# Shaping a nanobody against an archaeal DUF4258 protein

The target is an archaeal DUF4258 domain-containing protein, possibly just one domain of it. Its site consists mostly of strands and loops, mixing hydrophobic side chains with charged and aromatic ones.

Target sequence: MKIIYTNHAEEKIAERKISKKTIEKSLTNPEVVLEGRGDVKIVHKLIRDKLLRIVYRLENDILVVITAYYTHPERYEE

Starting nanobody (VHH): QVQLQESGGGLVQAGGSLRLSCAASGSISSIDLMGWYRQAPGKQRELVAVIMSGNTLYADSVKGRFTISRDNAKNTVYLQMDSLRPEDTAVYYCNALAGLLDPKEYWGQGTQVTVSS

Structure prediction before any mutation:
Amino acid sequence: MKIIYTNHAEEKIAERKISKKTIEKSLTNPEVVLEGRGDVKIVHKLIRDKLLRIVYRLENDILVVITAYYTHPERYEE
Amino acid sequence: QVQLQESGGGLVQAGGSLRLSCAASGSISSIDLMGWYRQAPGKQRELVAVIMSGNTLYADSVKGRFTISRDNAKNTVYLQMDSLRPEDTAVYYCNALAGLLDPKEYWGQGTQVTVSS
Repeated sequence: MKIIYTNHAEEKIAERKISKKTIEKSLTNPEVVLEGRGDVKIVHKLIRDKLLRIVYRLENDILVVITAYYTHPERYEE
Repeated sequence: QVQLQESGGGLVQAGGSLRLSCAASGSISSIDLMGWYRQAPGKQRELVAVIMSGNTLYADSVKGRFTISRDNAKNTVYLQMDSLRPEDTAVYYCNALAGLLDPKEYWGQGTQVTVSS
């Protein structure tokens, strides 16, 4: 399966310092997948005591990542 | 704007039980995920449990002992904690995520749970 990223996804994952490797491993081995509006799907994966969320859409055989983020920012560790 | 208020913390003996509550108020219609995190002294805040649209997810350390649930009518999320261990001692924080593509994250003030041996 081919995975591509929208310009928005590229911008946000760089800003949030989330690697594509982590995203793609989570897409292939998800824990909870929910249906969102407009044919989007939402992957949830527990990584190092944080929840990673990945929003994507399927276009034919292509998985299009729209955004990704963790649910609690690292700054709470201070 | 969303406000979260935790309650139900306290001191309990190992093996005992506590039930935490988190009441949500404000612009709550946009919340699509709620959960509990905890932070022990000197450690990073870690996920305990989340609830989202009829699905739940638990950290391995609490599976089988903790149960997250939601009362939509009261806009309240609960964490039932059974078989408590000294290692569960932490401040427990309620968390809510509003919005899917550009989420806003909300946190409660925290409630202390202390488990004595």

Every structure and outcome here is computed, and none is measured. Numbering runs sequentially along each chain, without an antibody scheme.

Initially, the binder's CDR1 forms a salt bridge from Asp32 to target Arg53. CDR2 covers target Val32, Leu34 and Leu51, while CDR3 reaches target Ile42, Val55, Tyr69 and Thr71. Each trial mutates the incumbent, the best design so far, and mutations carry forward only when the variant replaces it.

## The CDR2 and CDR3 surfaces

Trial 1: What does V50N/G99L do?

Prediction: Binding is weaker, and no reliable pose emerges. Binder Val50 originally rests on target Leu51, while Gly99 grazes target Arg53 and Tyr69. A polar amide beside leucine could be costly, as could bulk in place of glycine, but the two effects cannot be separated.

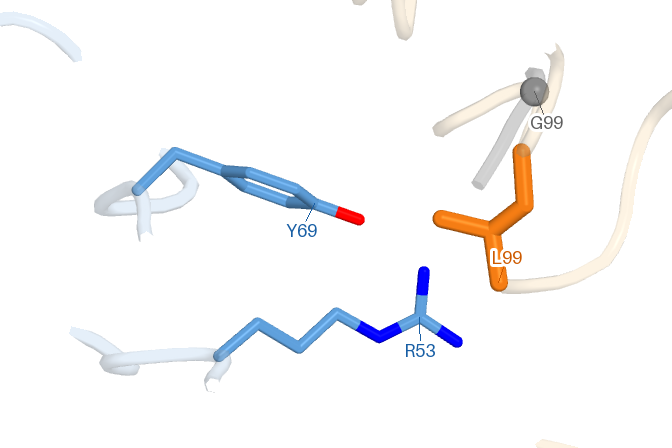
G99L is overlaid on the earlier pose, with the old residue gray, the new one orange, and target Arg53 and Tyr69 blue. In every panel, a dashed line is a polar contact in that particular model; the description keeps to bonds found in a majority of the models.

Trial 2: How does M52I/E105F fare?

Prediction: It outperforms in silico and becomes the incumbent. Binder Ile52 keeps methionine's contacts with target Leu34 and His44. Phe105 gives up glutamate's hydrogen bond to the target's His72 backbone but lies against Thr71, His72 and Pro73. Broader packing may help, although neither mutation is isolated. Binder Asn55 and Leu97 lose contact with target Leu34 and Arg53, respectively.

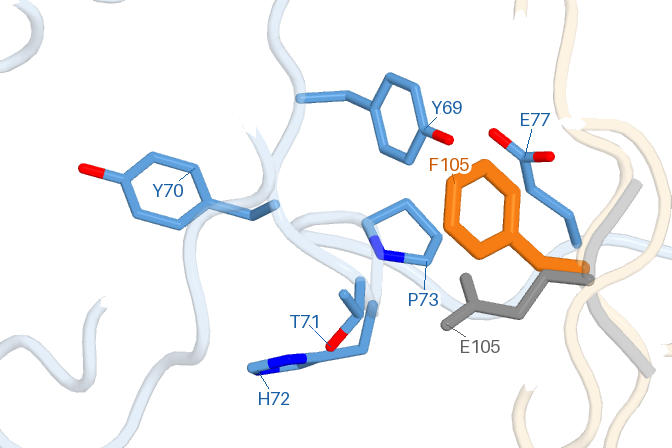
E105F is shown with target Thr71, His72 and Pro73.

Trial 3: What happens with L100S?

Prediction: Affinity is far lower, with no dependable pose. Binder Leu100 nestles against target Ile42, Arg53 and Val55 and makes a backbone hydrogen bond to Tyr69. Serine is probably too small and polar for this largely greasy patch.

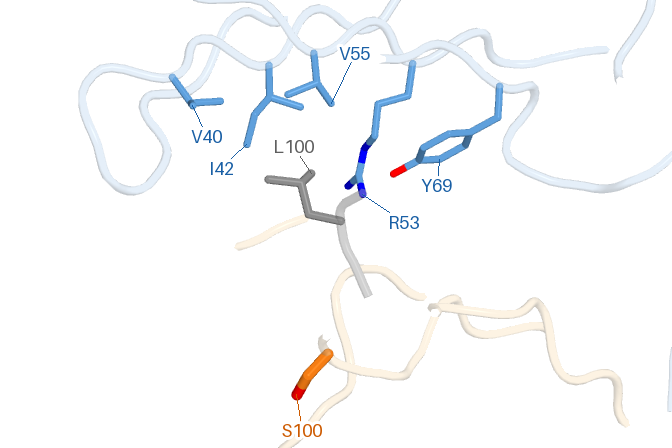
L100S is overlaid on the earlier pose near target Ile42, Arg53 and Val55.

Trial 4: What about L100F/F105L?

Prediction: Binding is about the same, so the incumbent stays. Binder Phe100 keeps target Ile42 and the Tyr69 hydrogen bond but loses Arg53 and Val55, while Leu105 loses target Pro73. New contacts from binder Ile52 to target Val32 and binder Trp107 to target Pro73 may compensate.

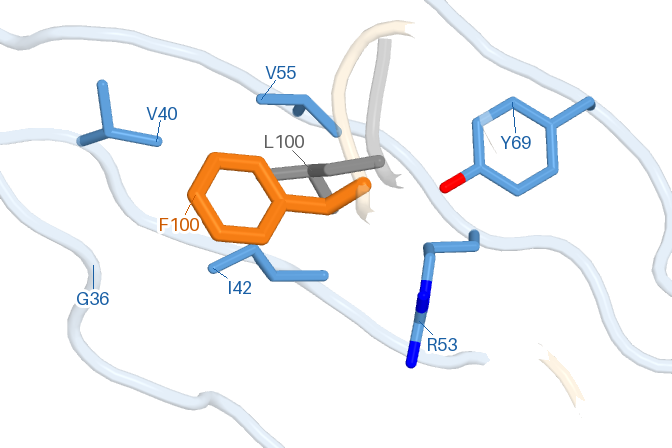
L100F appears with target Ile42, Arg53, Val55 and Tyr69.

## Along CDR2

Trial 5: How does S53Q affect binding?

Prediction: Affinity is essentially unchanged. Both serine and glutamine only brush target Leu34, so the longer side chain seems to find nothing more to hold.

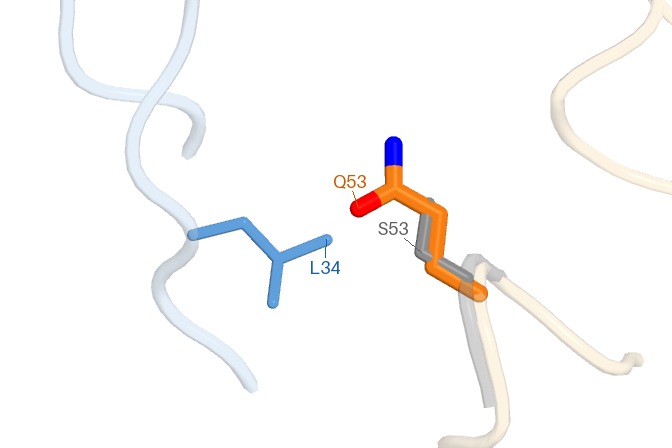
S53Q is shown beside target Leu34.

Trial 6: What follows from Y58F?

Prediction: The variant ties with the incumbent. Either ring makes only glancing contact with target Leu46, suggesting that the hydroxyl contributes little.

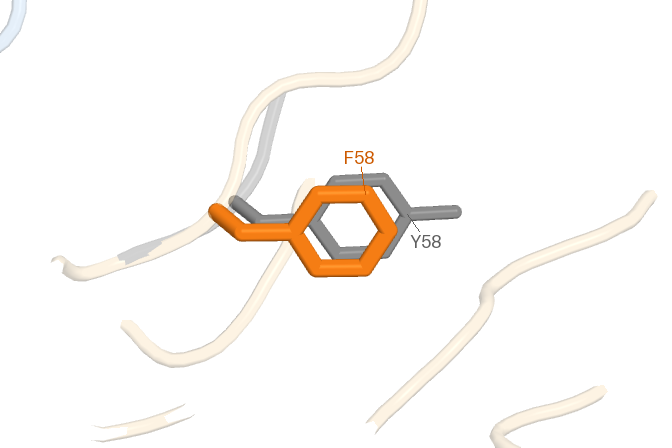
Y58F is shown with no target residue close enough to draw.

Trial 7: How does L57W compare?

Prediction: It is expected to bind far worse, and its placement is uncertain. Binder Leu57 sits against target Glu31 and Val32, where tryptophan's much larger ring system may not fit.

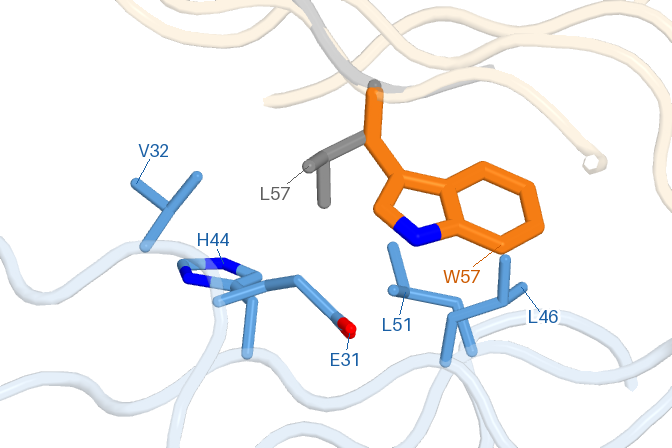
L57W is overlaid on the earlier pose near target Glu31, Val32 and Leu46.

## Around the target's Tyr69 and Thr71

Trial 8: What does L33Q do in CDR1?

Prediction: It diminishes binding, leaving no trustworthy pose. In the incumbent, binder Leu33 leans on target Thr71. Glutamine may bring an amide into this spot without suitable hydrogen-bond partners.

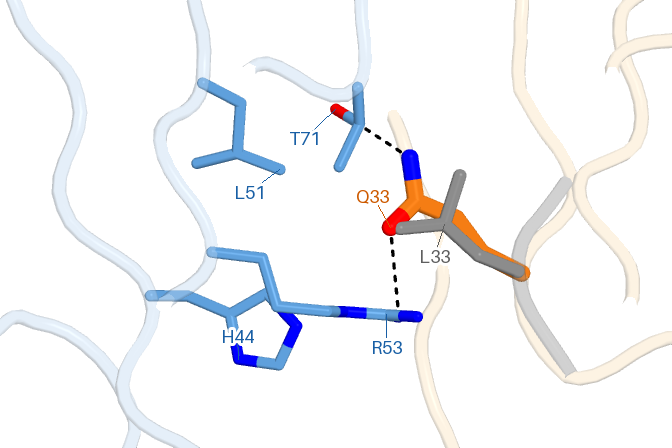
L33Q appears with target Leu51, Arg53 and Thr71.

Trial 9: What is the effect of F105M in CDR3?

Prediction: Binding is comparable, and Phe105 stays. Methionine retains target Thr71 and His72 but loses Pro73, which binder Trp107 picks up. Binder Leu97 also gains target Tyr69. This position apparently accepts several hydrophobic shapes.

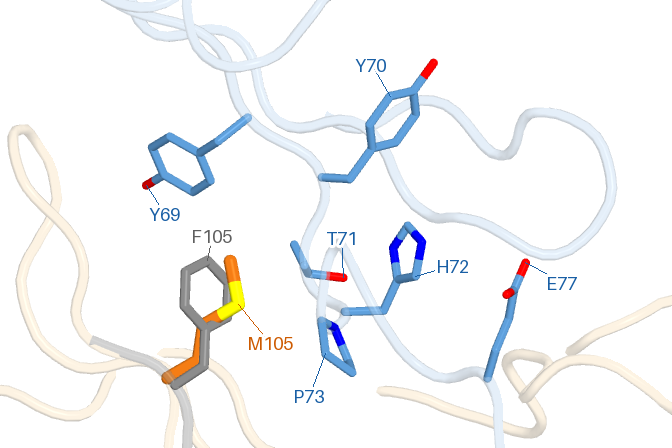
F105M is shown with target Thr71, His72 and Pro73.

Trial 10: How does L33H fare?

Prediction: It underperforms by a wide margin in silico. No convincing pose shows what replaces leucine's contact with target Thr71, but a polar, inflexible ring may be hard to accommodate here.

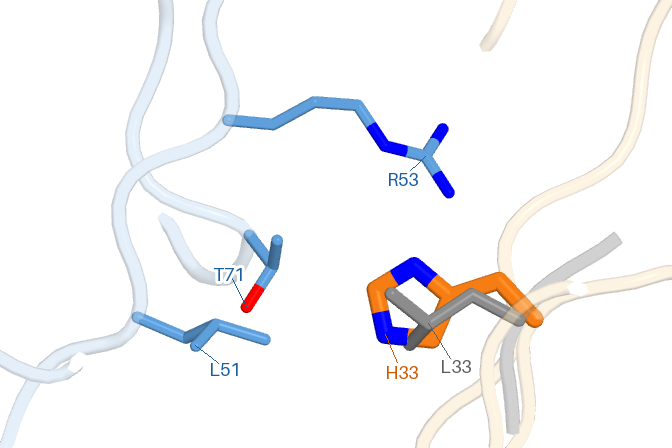
L33H is overlaid on the earlier pose near target Leu51, Arg53 and Thr71.

Trial 11: What happens with L33G?

Prediction: Affinity is lower, and the pose is unresolved. Glycine removes the side chain that meets target Thr71. It may also loosen CDR1 beside the salt bridge made by binder Asp32.

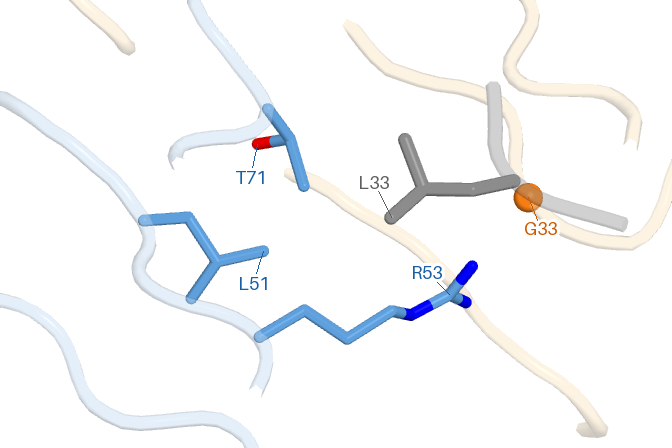
L33G appears with target Leu51, Arg53 and Thr71.

Trial 12: What does L97V change in CDR3?

Prediction: Binding is stronger, making this the incumbent. Valine touches target Thr71 just as leucine does, and binder Phe105 gains contact with target Tyr69. The shorter side chain may let the surrounding loop settle closer.

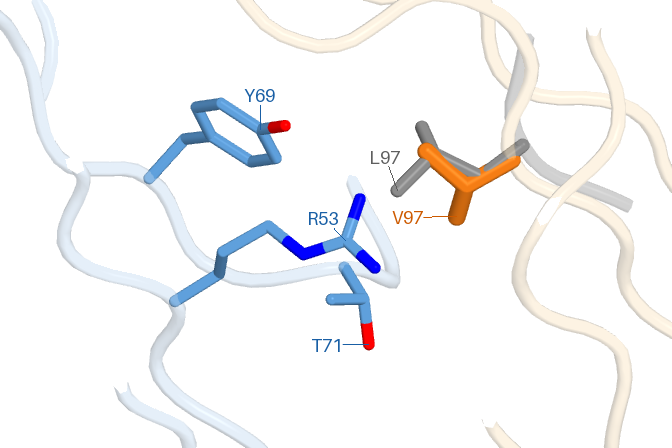
L97V is shown with target Arg53, Tyr69 and Thr71.

Trial 13: How does P103Y, also in CDR3, compare?

Prediction: Binding is much weaker. Tyrosine keeps proline's contact with target Tyr69 and adds packing and a hydrogen bond to Arg16, while binder Leu101 gains target Thr67. However, binder Leu100 loses target Arg53 and Val55, and binder Leu33 loses target Thr71. Proline may support a loop shape worth more than the added contacts.

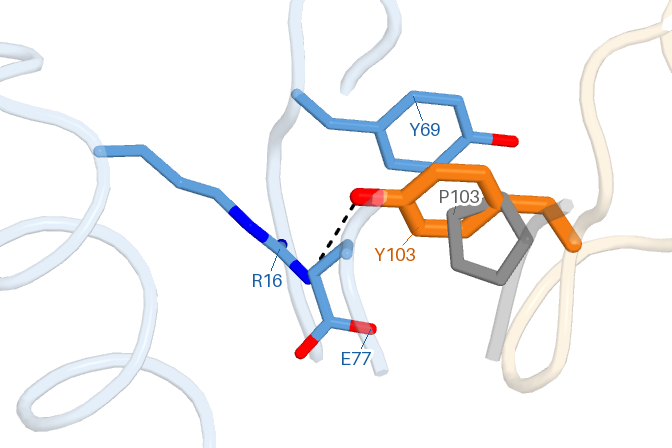
P103Y appears with target Arg16, Tyr69 and Glu77.

Trial 14: What comes of L33T?

Prediction: It is modelled to bind worse. Threonine trades leucine's packing against target Thr71 for a hydrogen bond to Arg53, and binder Trp107 gains target Pro73. The new bond may not repay the cost of taking a hydroxyl out of water.

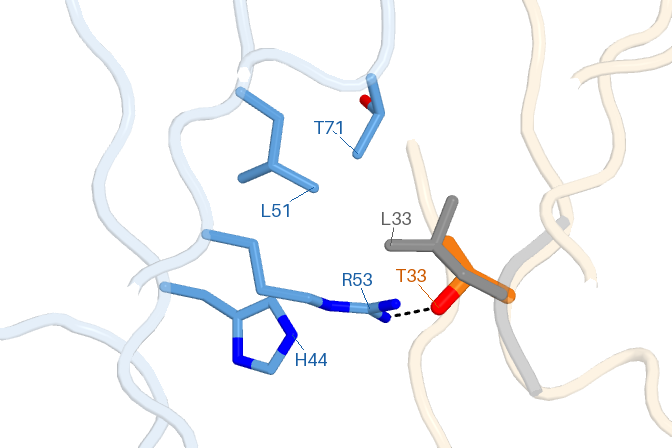
L33T is shown with target Leu51, Arg53 and Thr71.

Trial 15: What comes of L33P?

Prediction: It boosts binding and joins the incumbent. Unlike leucine, proline only skims target Thr71, along with Leu51 and Arg53. The gains lie elsewhere: binder Asp32 adds a backbone hydrogen bond to target Arg53, and binder Ile52 reaches target Val32 and Leu51. A nonpolar residue that restrains CDR1 may suit this position, consistent with the losses for glycine and the polar replacements.

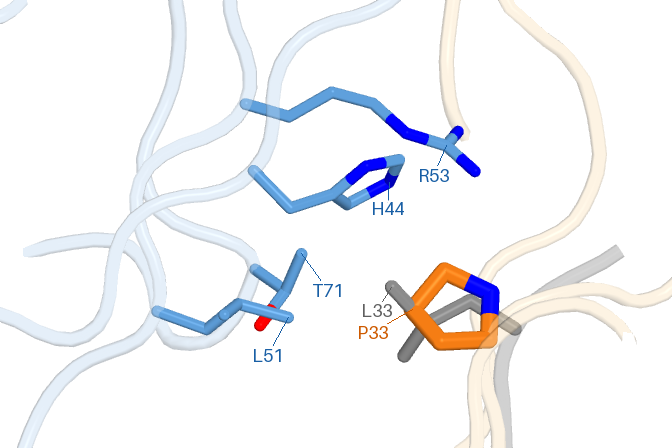
L33P is shown with target Leu51, Arg53 and Thr71.

## The target's strands and His72 loop

Trial 16: How does S53E/L100P fare?

Prediction: Affinity is far lower. Binder Glu53 contacts target Leu34, as Ser53 now does in the incumbent. Pro100 keeps target Ile42 and the Tyr69 hydrogen bond but loses Arg53 and Val55. Trial 4 tolerates those same losses, so contacts alone do not explain the result. Proline's smaller size, its backbone constraint or glutamate's charge could be responsible.

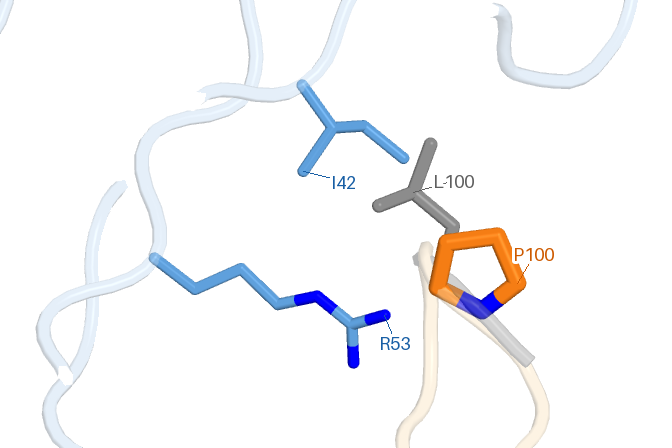
L100P appears near target Ile42 and Arg53, with the old binder overlaid on the new pose.

Trial 17: What does N55I/N95D do?

Prediction: It outperforms in silico and becomes the incumbent. In CDR2, Ile55 keeps asparagine's contact with target Val32, offering a more hydrophobic partner. In CDR3, Asn95 scarcely reaches target Thr71, whereas Asp95 packs against and hydrogen-bonds to His72. In the binder's framework, Arg45 gains a hydrogen bond to that histidine and Trp107 meets target Pro73, though Glu46 approaches the like-charged target Asp49. Either mutation, or both, could supply the benefit.

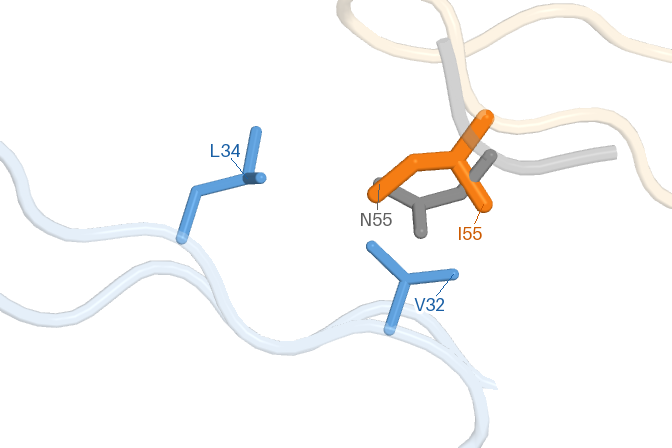
N55I is shown with target Val32 and Leu34.

## The whole interface

The best design carries L33P/M52I/N55I/N95D/L97V/E105F. It is predicted to bind far better than the start, with a confidently modelled interface.

Final sequence: QVQLQESGGGLVQAGGSLRLSCAASGSISSIDPMGWYRQAPGKQRELVAVIISGITLYADSVKGRFTISRDNAKNTVYLQMDSLRPEDTAVYYCDAVAGLLDPKFYWGQGTQVTVSS

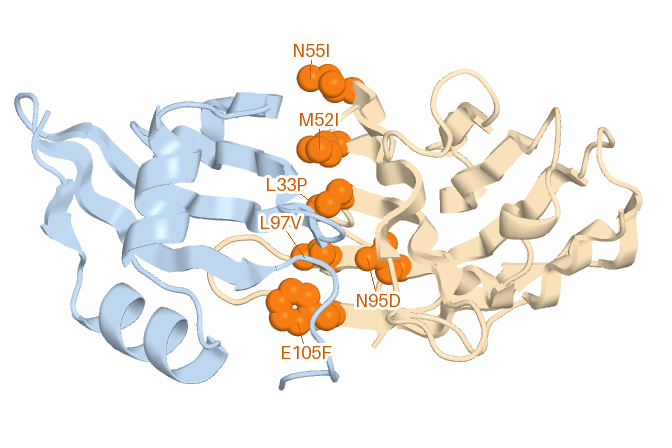
The final complex shows the target in pale blue and the binder in pale orange, with mutated side chains as orange spheres.

The predictions favor hydrophobic coverage of the target's strands. Binder Val50, Ile52, Ile55 and Leu57 together cover target Val32, Leu46 and Leu51. Binder position 100 appears to need a sizeable hydrophobic side chain against target Ile42, with leucine also reaching Arg53 and Val55.

Around target Tyr69 through Pro73, they favor the binder's compact Val97, its Pro103 and a hydrophobic residue at 105, where phenylalanine and methionine perform alike. Polar anchors complete the modelled interface: binder Asp32, with proline beside it, holds target Arg53, while binder Asp95 and Arg45 engage target His72.

The binder tolerates S53Q and Y58F without predicted gain. The predictions argue against glycine or polar residues at 33, tryptophan at 57, serine at 100 and tyrosine at 103, as well as the pairs V50N/G99L and S53E/L100P.